Scientist: The target is BshB1, a bacterial deacetylase of bacillithiol biosynthesis.

Target sequence: MELDVLSIAAHRDDTELTCGGTVIKMVQSGYRVGVLDLTAGESGTRGSAELREREANRASHVMGIVHRENMYMPDAGIEHLREYKLNIAQKIRDRRPRTVILPYWKGRHPDHYTTGQIGYEACFFAGLAKLPLKGKPFRPHKIIYSSLYVPSLRPSFVVDITEQFEKKLKAILAYSSQFSAREDMQNLFPSRKDLRERVASLSRHFGLMIGVRYGEPFVMREVAAVNDIVAMPVRSI

Starting minibinder, 83 residues: SSDDDEEYLRKLMRKLGLDDDDYEKLMRFLDDGDDSDDAERFLKSFLDKAKGKDEIVAELIAKLFNLYPNSSFVRAFLDIFDR

The predicted pose of the binder on its target:
């Protein structure tokens, strides 16, 4: 199945948290969206592998994505990373997404910025005829980077997700094994209320940048061409 | 940082059997714009030295695209490499 958008993420709930509103919005616009999770990589303090898979499937149904896959990668050294780059490139070549969403290449979590780095290289590799990959070469046209967790981020653009925000939360909350209703576990796991408040606060922060209630920020390496400076969706004052 | 990027590029080039002189030549083509004949000769010599190491060359070109996304030299590098 060919996709219009592929989100590549380190962990199963990362896409929902960082760009779930945008994913829902693209699905509502008639685009085929999929997710590739690199690790099964929960801390493993709660739930089973089967439970986490069911949670991801439920989140996928809520978002309306047409494809989800996990590569079951461990954290590995640079030698293992090359093999994983080729494996990811094969998935990109198979699905032929014109737009790829990656985790932003800066941040506190090594899995996130490493996934952004190897995901970029995998996109490039998928277009190379010389590499030992099956099928016709394919290089994504657009690579954009999601990053909700960095409030100081200066985004290239922000997507208005005001109408998608509640559905985004529903998708995030499908991962019920990651939340505690028990008070003795509050310091180890965020409550549903705490998670909602954090996601809302960050989304409101970026939404204010474009004059909407909730936004999701993105970075891209390229400068966008503009042909009509009157019609640009920007308001300076 | 640019220091981290330089060290990474030098590391990839050493894996290809290329030295600091080769690195400095590469950087000059990236910085100065070039005569297309000189660039093509350099790239063919470069790729001959790197024969059999296509995956490492691909990593190098990917990094160069990341750092210099609008470079005609990097585009030429890709075109000669991937045929």
């Amino acid at each position: 199945m060919e996709l219009d958008v592929l989100s590549i993420a380190a962990h199963r709930d990362d896409t929902e948290l960082t760009c779930g509103g945008t994913v829902i919005k693209m699905v509502q616009s008639g685009y085929r969206v999929g997710v590739l999770d690199l690790t099964a990589g929960e801390s493993g303090t709660r739930g089973s592998a089967e439970l986490r898979e069911r949670e991801a499937n439920r989140a996928s149904h809520v978002m309306g994505i047409v494809h989800r896959e996990n590569m079951y990668m461990p954290d590995a050294g640079i030698e293992h990373l090359r093999e994983y780059k080729l494996n990811i490139a094969q998935k990109i070549r198979d699905r032929r997404p014109r737009t790829v969403i990656l985790p932003y290449w800066k941040g506190r979590h090594p899995d996130h910025y490493t996934t952004g780095q190897i995901g970029y290289e995998a996109c490039f590799f998928a277009g190379l005829a010389k590499l030992p990959l099956k099928g016709k070469p394919f290089r994504p046209h657009k690579i954009i980077y999601s990053s909700l967790y960095v409030p100081s981020l200066r985004p290239s653009f922000v997507v208005d997700i005001t109408e998608q925000f509640e559905k985004k939360l529903k998708a995030i909350l499908a991962y019920s094994s990651q939340f505690s209703a028990r008070e003795d576990m509050q310091n180890l796991f965020p409550s549903r209320k705490d998670l909602r408040e954090r996601v809302a606060s960050l989304s409101r922060h970026f939404g204010l940048m474009i004059g909407v209630r909730y936004g999701e920020p993105f970075v891209m390496r390229e400068v966008a061409a503009v042909n009509d400076i009157v019609a640009m969706p920007v308001r300076s004052i | 940082s640019s220091d981290d990027d330089e060290e990474y590029l030098r590391k990839l080039m050493r894996k290809l059997g290329l030295d600091d002189d080769d690195y400095e030549k590469l950087m000059r083509f990236l910085d100065d714009g070039d005569d297309s004949d000189d660039a093509e000769r350099f790239l063919k010599s470069f790729l001959d030295k790197a024969k059999g190491k296509d995956e490492i060359v691909a990593e190098l070109i990917a990094k160069l695209f990341n750092l210099y996304p609008n470079s005609s030299f990097v585009r030429a590098f890709l075109d000669i490499f991937d045929r």

What is the site like?

Colleague: The target's helices present Y120, F124, F125 and L86 alongside charged R82, K85 and E121. Its loops add L128 through P132, and R221. The binder meets them mainly with helices 4 and 5. All structures and binding effects here are computed estimates, untested by experiment.

Scientist: Tell me plainly whether N66L/D82S is predicted to help or harm binding.

Colleague: It helps. On helix 4, L66 trades a hydrogen bond to target R221 for packing against it, still touching Y120. On helix 5, S82 gives up hydrogen bonds to the target's A129 and K130 backbone. Those polar contacts seem dispensable, though neither mutation can take sole credit. This becomes the baseline.

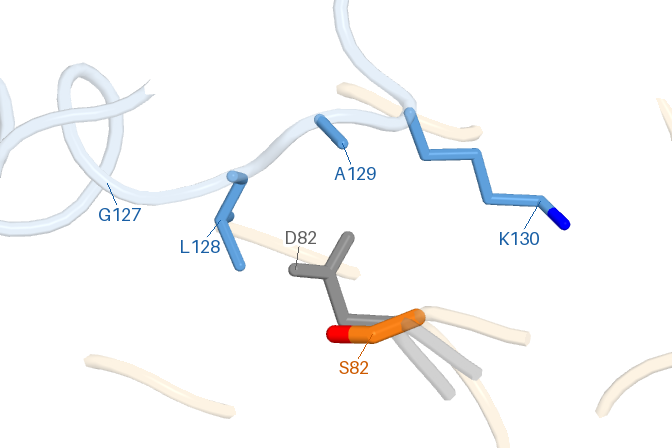
D82S near target G127 through K130, with the old side chain gray, the new one orange and target residues blue. Dashes in these pictures mark polar contacts in a single prediction; the text follows the consensus of the predictions, so the two can differ.

Scientist: What is the expected affinity change for A58G/E59K?

Colleague: A large decrease, with no reliable bound structure. In the baseline's helix 4, A58 rests against target F125 and L131, and E59 pairs with target K85. Glycine removes the methyl group and may loosen the helix, while lysine would probably repel K85.

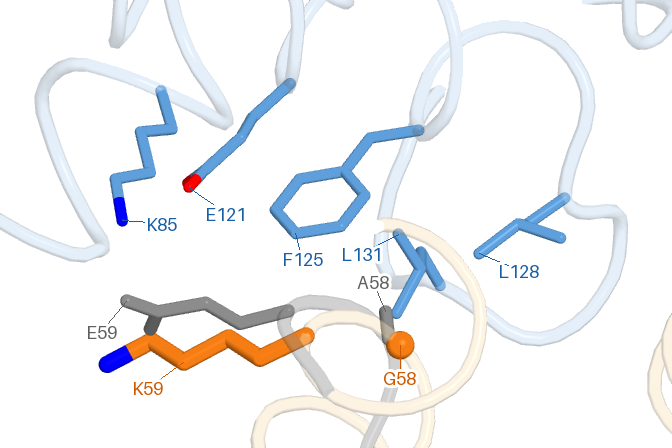
A58G/E59K beside target K85, E121, F125 and L131.

Scientist: In the model, does E55V/F65W help or hurt?

Colleague: It helps greatly. Both sit on helix 4. E55 lies against target L86 and F125, whereas V55 contacts R82, L86 and P132, plausibly sparing a charge from greasy surroundings. W65 keeps the contact with target F124, using a larger ring. Binder E59 also gains packing against target R82 and F125. Both mutations carry forward.

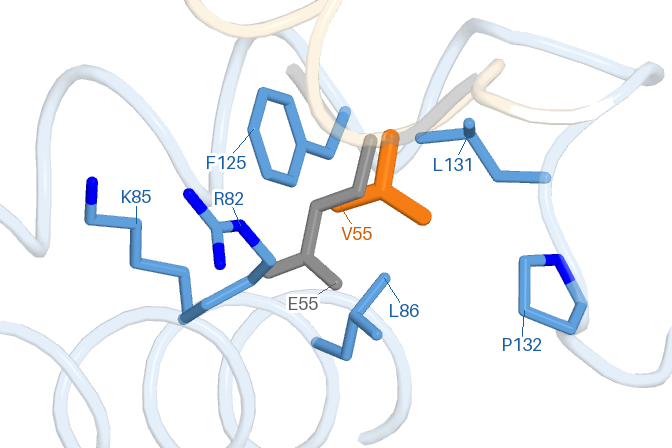
E55V among target R82, L86, F125 and P132.

Scientist: Is K11A/A58E/L66I predicted to bind more strongly than the baseline, or more weakly?

Colleague: Far more weakly, and its placement is uncertain. Helix 1's K11 only grazes target I78, and isoleucine keeps position 66 hydrophobic. I suspect A58E, which would push a charge against target F125 and L131.

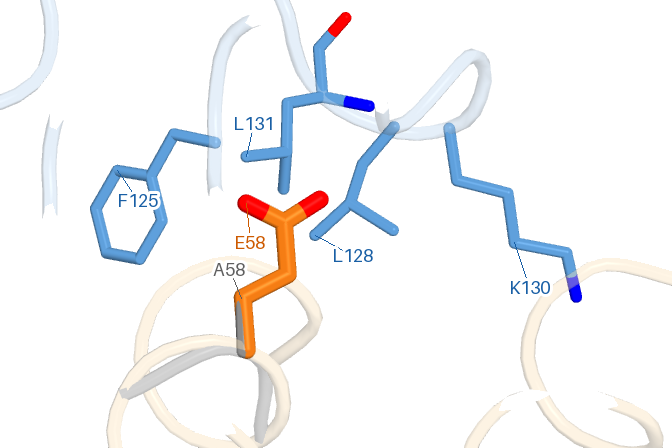
A58E laid onto the baseline's pose, near target F125 and L131.

Scientist: Your predicted verdict on V55I/A58V/A62R: tighter, looser or the same?

Colleague: Much looser, without a trustworthy pose. All three side chains grow where helix 4 already touches the target: V55 at L86, A58 at F125 and A62 at F124. Crowding is a likely explanation.

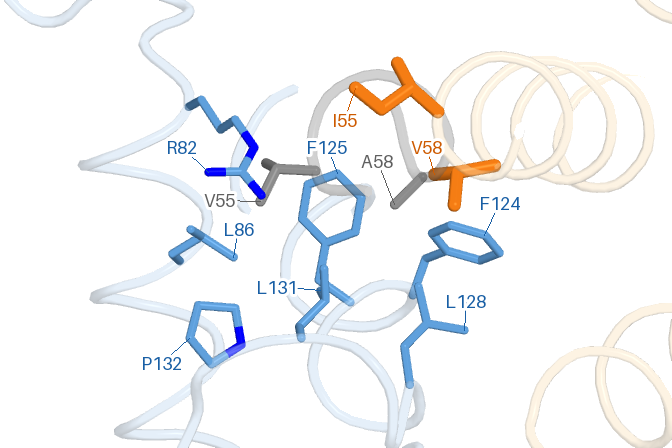
V55I and A58V near target L86, F125, L131 and P132.

Scientist: Is L66W/R83W expected to help or harm?

Colleague: Neither, really. W66 still touches target Y120 and R221, adds backbone hydrogen bonds with them and reaches W105 and Y145. At the binder's tail, W83 loses arginine's faint contact with target K130. The extra contacts bring no net gain, so the baseline stays.

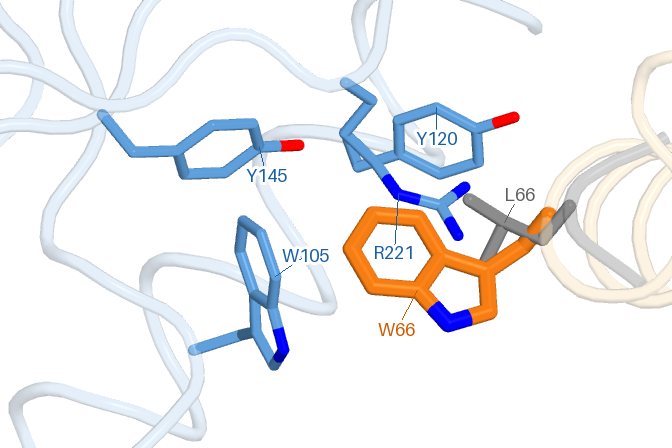
L66W with target W105, Y120, Y145 and R221.

Scientist: What affinity change is predicted for D54E/E59Q/F81R?

Colleague: A steep drop, with no dependable docking. Binder D54 is peripheral, but glutamine cannot maintain E59's salt bridges to target R82 and K85. On helix 5, F81 lies against target K130, where arginine could be repelled.

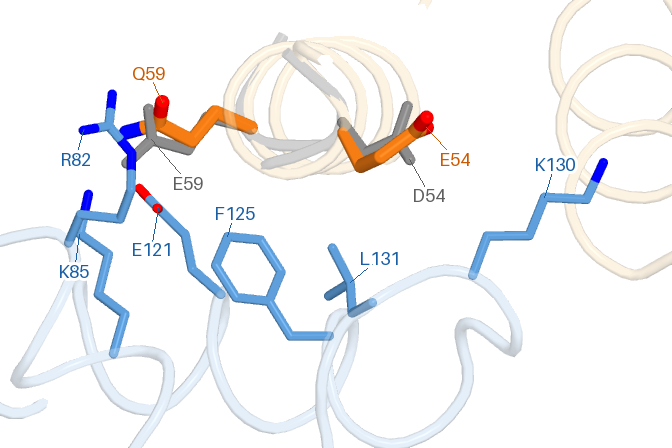
D54E and E59Q near target R82, K85, K130 and L131.

Scientist: Should A58P/A62I/R83H help or hurt binding, going by the model?

Colleague: It hurts badly, leaving the pose unresolved. Proline could distort helix 4 where it meets target F125, and isoleucine may be too bulky against F124. Binder R83 has little contact to lose.

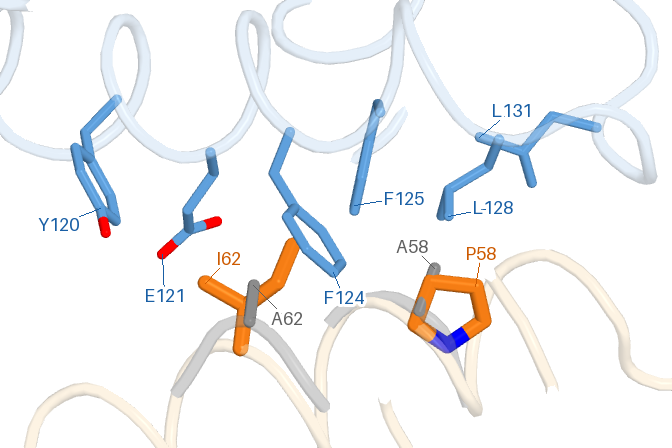
A58P and A62I facing target F124, F125 and L131.

Scientist: Does Y8F/E59L/S82Y come out as a stronger or weaker predicted binder?

Colleague: A much weaker one, with no convincing complex. Y8, on helix 1, and S82 only brush the target, although tyrosine at 82 might crowd its loop. Leucine could preserve E59's packing on target F125, but not its salt bridges.

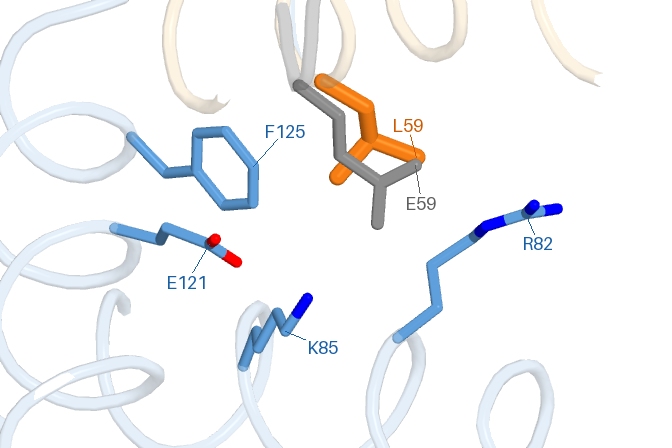
L59, from E59L, beside target R82, K85, E121 and F125.

Scientist: And the computed verdict on W65H/S82Q: tighter, looser or the same?

Colleague: About the same. H65 still contacts target F124, with a smaller, more polar ring. Q82 improves on serine's glancing touch, packing on target L128 and hydrogen bonding to A129's backbone. A loss and a gain may cancel. Neither mutation is kept here.

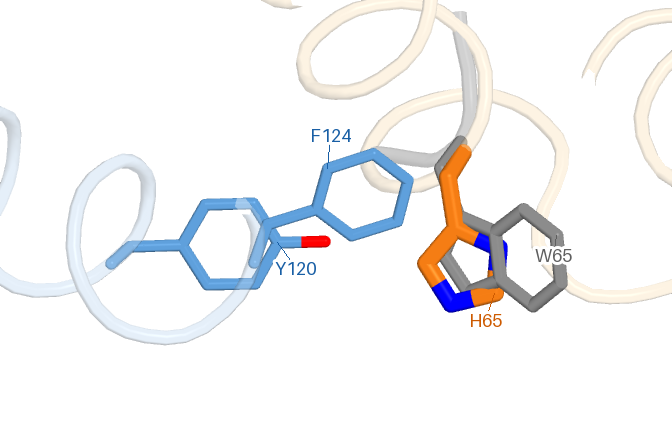
W65H next to target Y120 and F124.

Scientist: Plainly, is K11E/L66K predicted to help or harm?

Colleague: It harms. E11 loses the light touch on target I78. K66 packs against target Y120 and R221 as leucine does, but brings a positive charge near that arginine, which probably costs something.

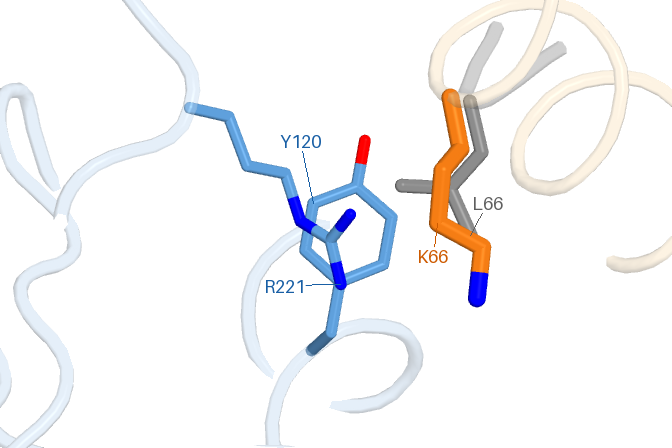
L66K beside target Y120 and R221.

Scientist: What is the expected affinity change for I61L/K63R/S82Q?

Colleague: An increase. On helix 4, L61 keeps isoleucine's contact with target F124, and position 63 has no lasting contact either way. Q82 settles against target L128, while binder F81 loses a backbone hydrogen bond to K130. Better packing may be responsible, but the contacts don't settle it. All three join the baseline.

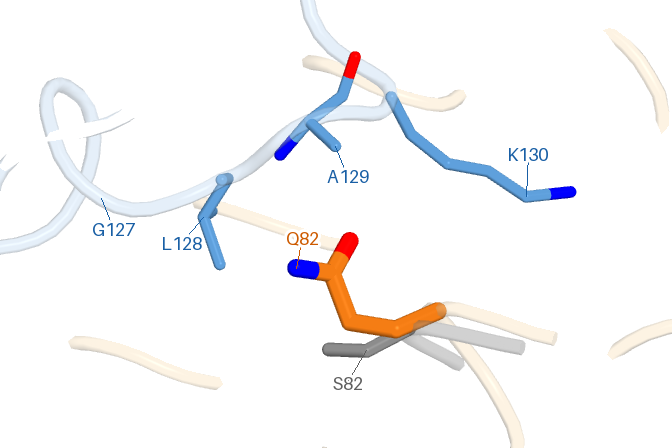
S82Q along target G127, L128, A129 and K130.

Scientist: Does I56V/W65H help or hurt in the prediction?

Colleague: It hurts, despite a new salt bridge from binder R63 to target E121. Position 56, on helix 4, skims target R82 either way, and H65 still meets F124. Histidine may cover that ring less well, consistent with the possible cancellation in W65H/S82Q, though V56 could also contribute.

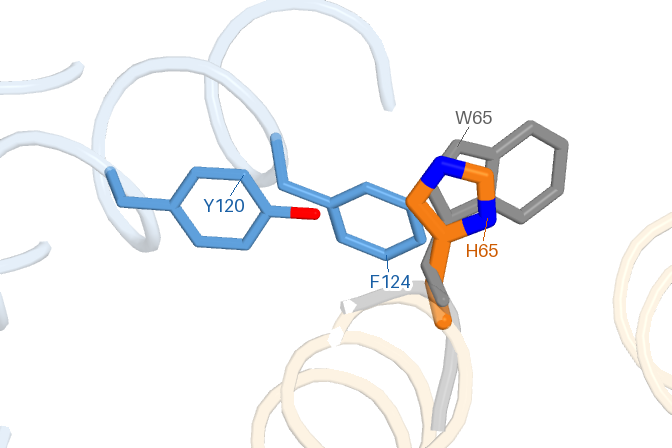
W65H with target Y120 and F124.

Scientist: Is K11A/E59Y modeled as a stronger binder or a weaker one?

Colleague: A far weaker one. A11 loses a marginal contact with target I78. Y59 packs on target K85 and F125 and hydrogen bonds to R82's backbone, but both salt bridges vanish. Binder R63 also sits near the like-charged K85, though it pairs with E121. Losing glutamate's charge is the likeliest cause.

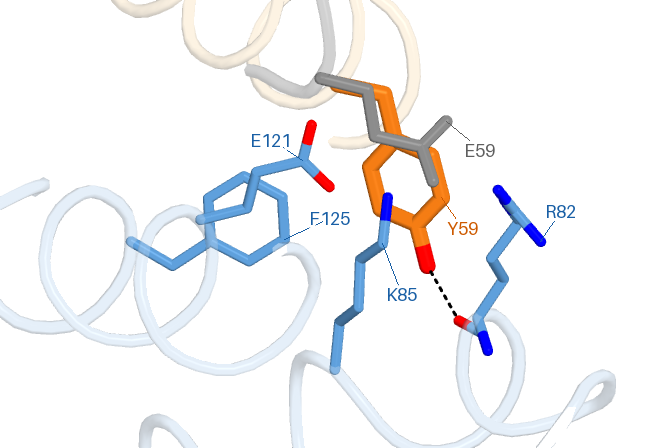
E59Y among target R82, K85, E121 and F125.

Scientist: Tighter, looser or the same predicted binding for K11Y/A58F/W65V?

Colleague: Much looser, and no bound arrangement is credible. Binder position 11 is at the fringe. Phenylalanine probably overfills A58's space against target F125 and L131, while valine removes the ring that meets F124.

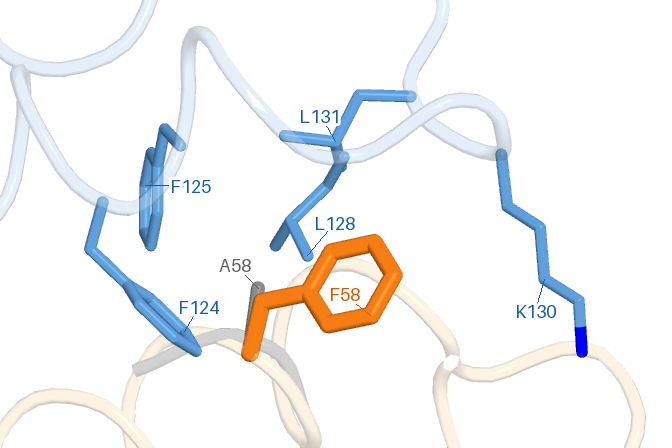
A58F near target F124, F125 and L131.

Scientist: Is L66N/Q82N expected to help or harm?

Colleague: It harms. N66 regains its hydrogen bond to target R221 but stops packing against it. N82 keeps touching target L128 and adds hydrogen bonds to the G127 and A129 backbone. These may not repay the cost of shedding water, and the result echoes the earlier gain with L66.

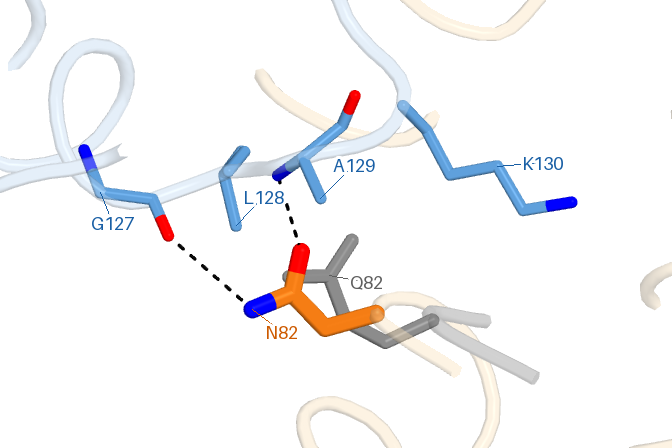
Q82N along target G127, L128, A129 and K130.

Scientist: Which design is best overall?

Colleague: The one carrying E55V/I61L/K63R/F65W/N66L/D82Q. It is predicted to bind far better than the start, with a confidently modeled interface.

Final sequence: SSDDDEEYLRKLMRKLGLDDDDYEKLMRFLDDGDDSDDAERFLKSFLDKAKGKDVIVAELLARLWLLYPNSSFVRAFLDIFQR

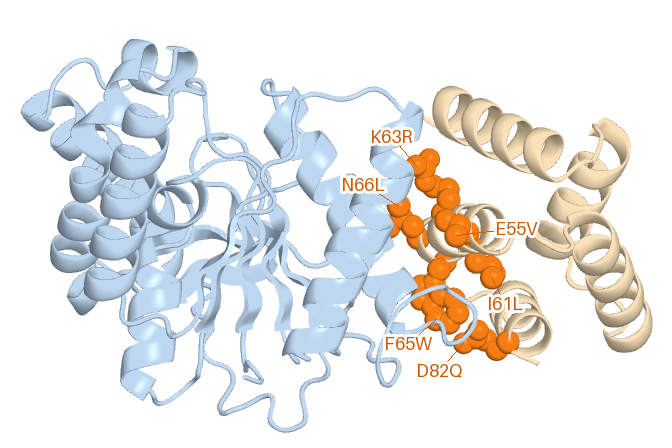
The whole final complex, with the target pale blue, the binder pale orange and side chains differing from the start as orange spheres.

Scientist: So what does this target want from a binder?

Colleague: The predictions favor a close-fitting, largely hydrophobic helix 4 with one well-placed acid. Binder E59 pairs with target R82 and K85, and alanines at 58 and 62 lie against target F125 and F124. Every variant replacing any of these three fares far worse, though always alongside other mutations.

Around them, the favored binder residues are valine at 55 against target L86, leucine at 61 and tryptophan at 65 against F124, and a sizable hydrophobic residue at 66 against Y120 and R221. On helix 5, L78, F81 and Q82 cover target F124, K130 and L128, respectively.

The models argue against bulk at binder positions 58 and 62, against glycine, proline or charge at 58, against losing the acid at 59, and against lysine at 66. Extra contacts or hydrogen bonds alone don't ensure better predicted binding.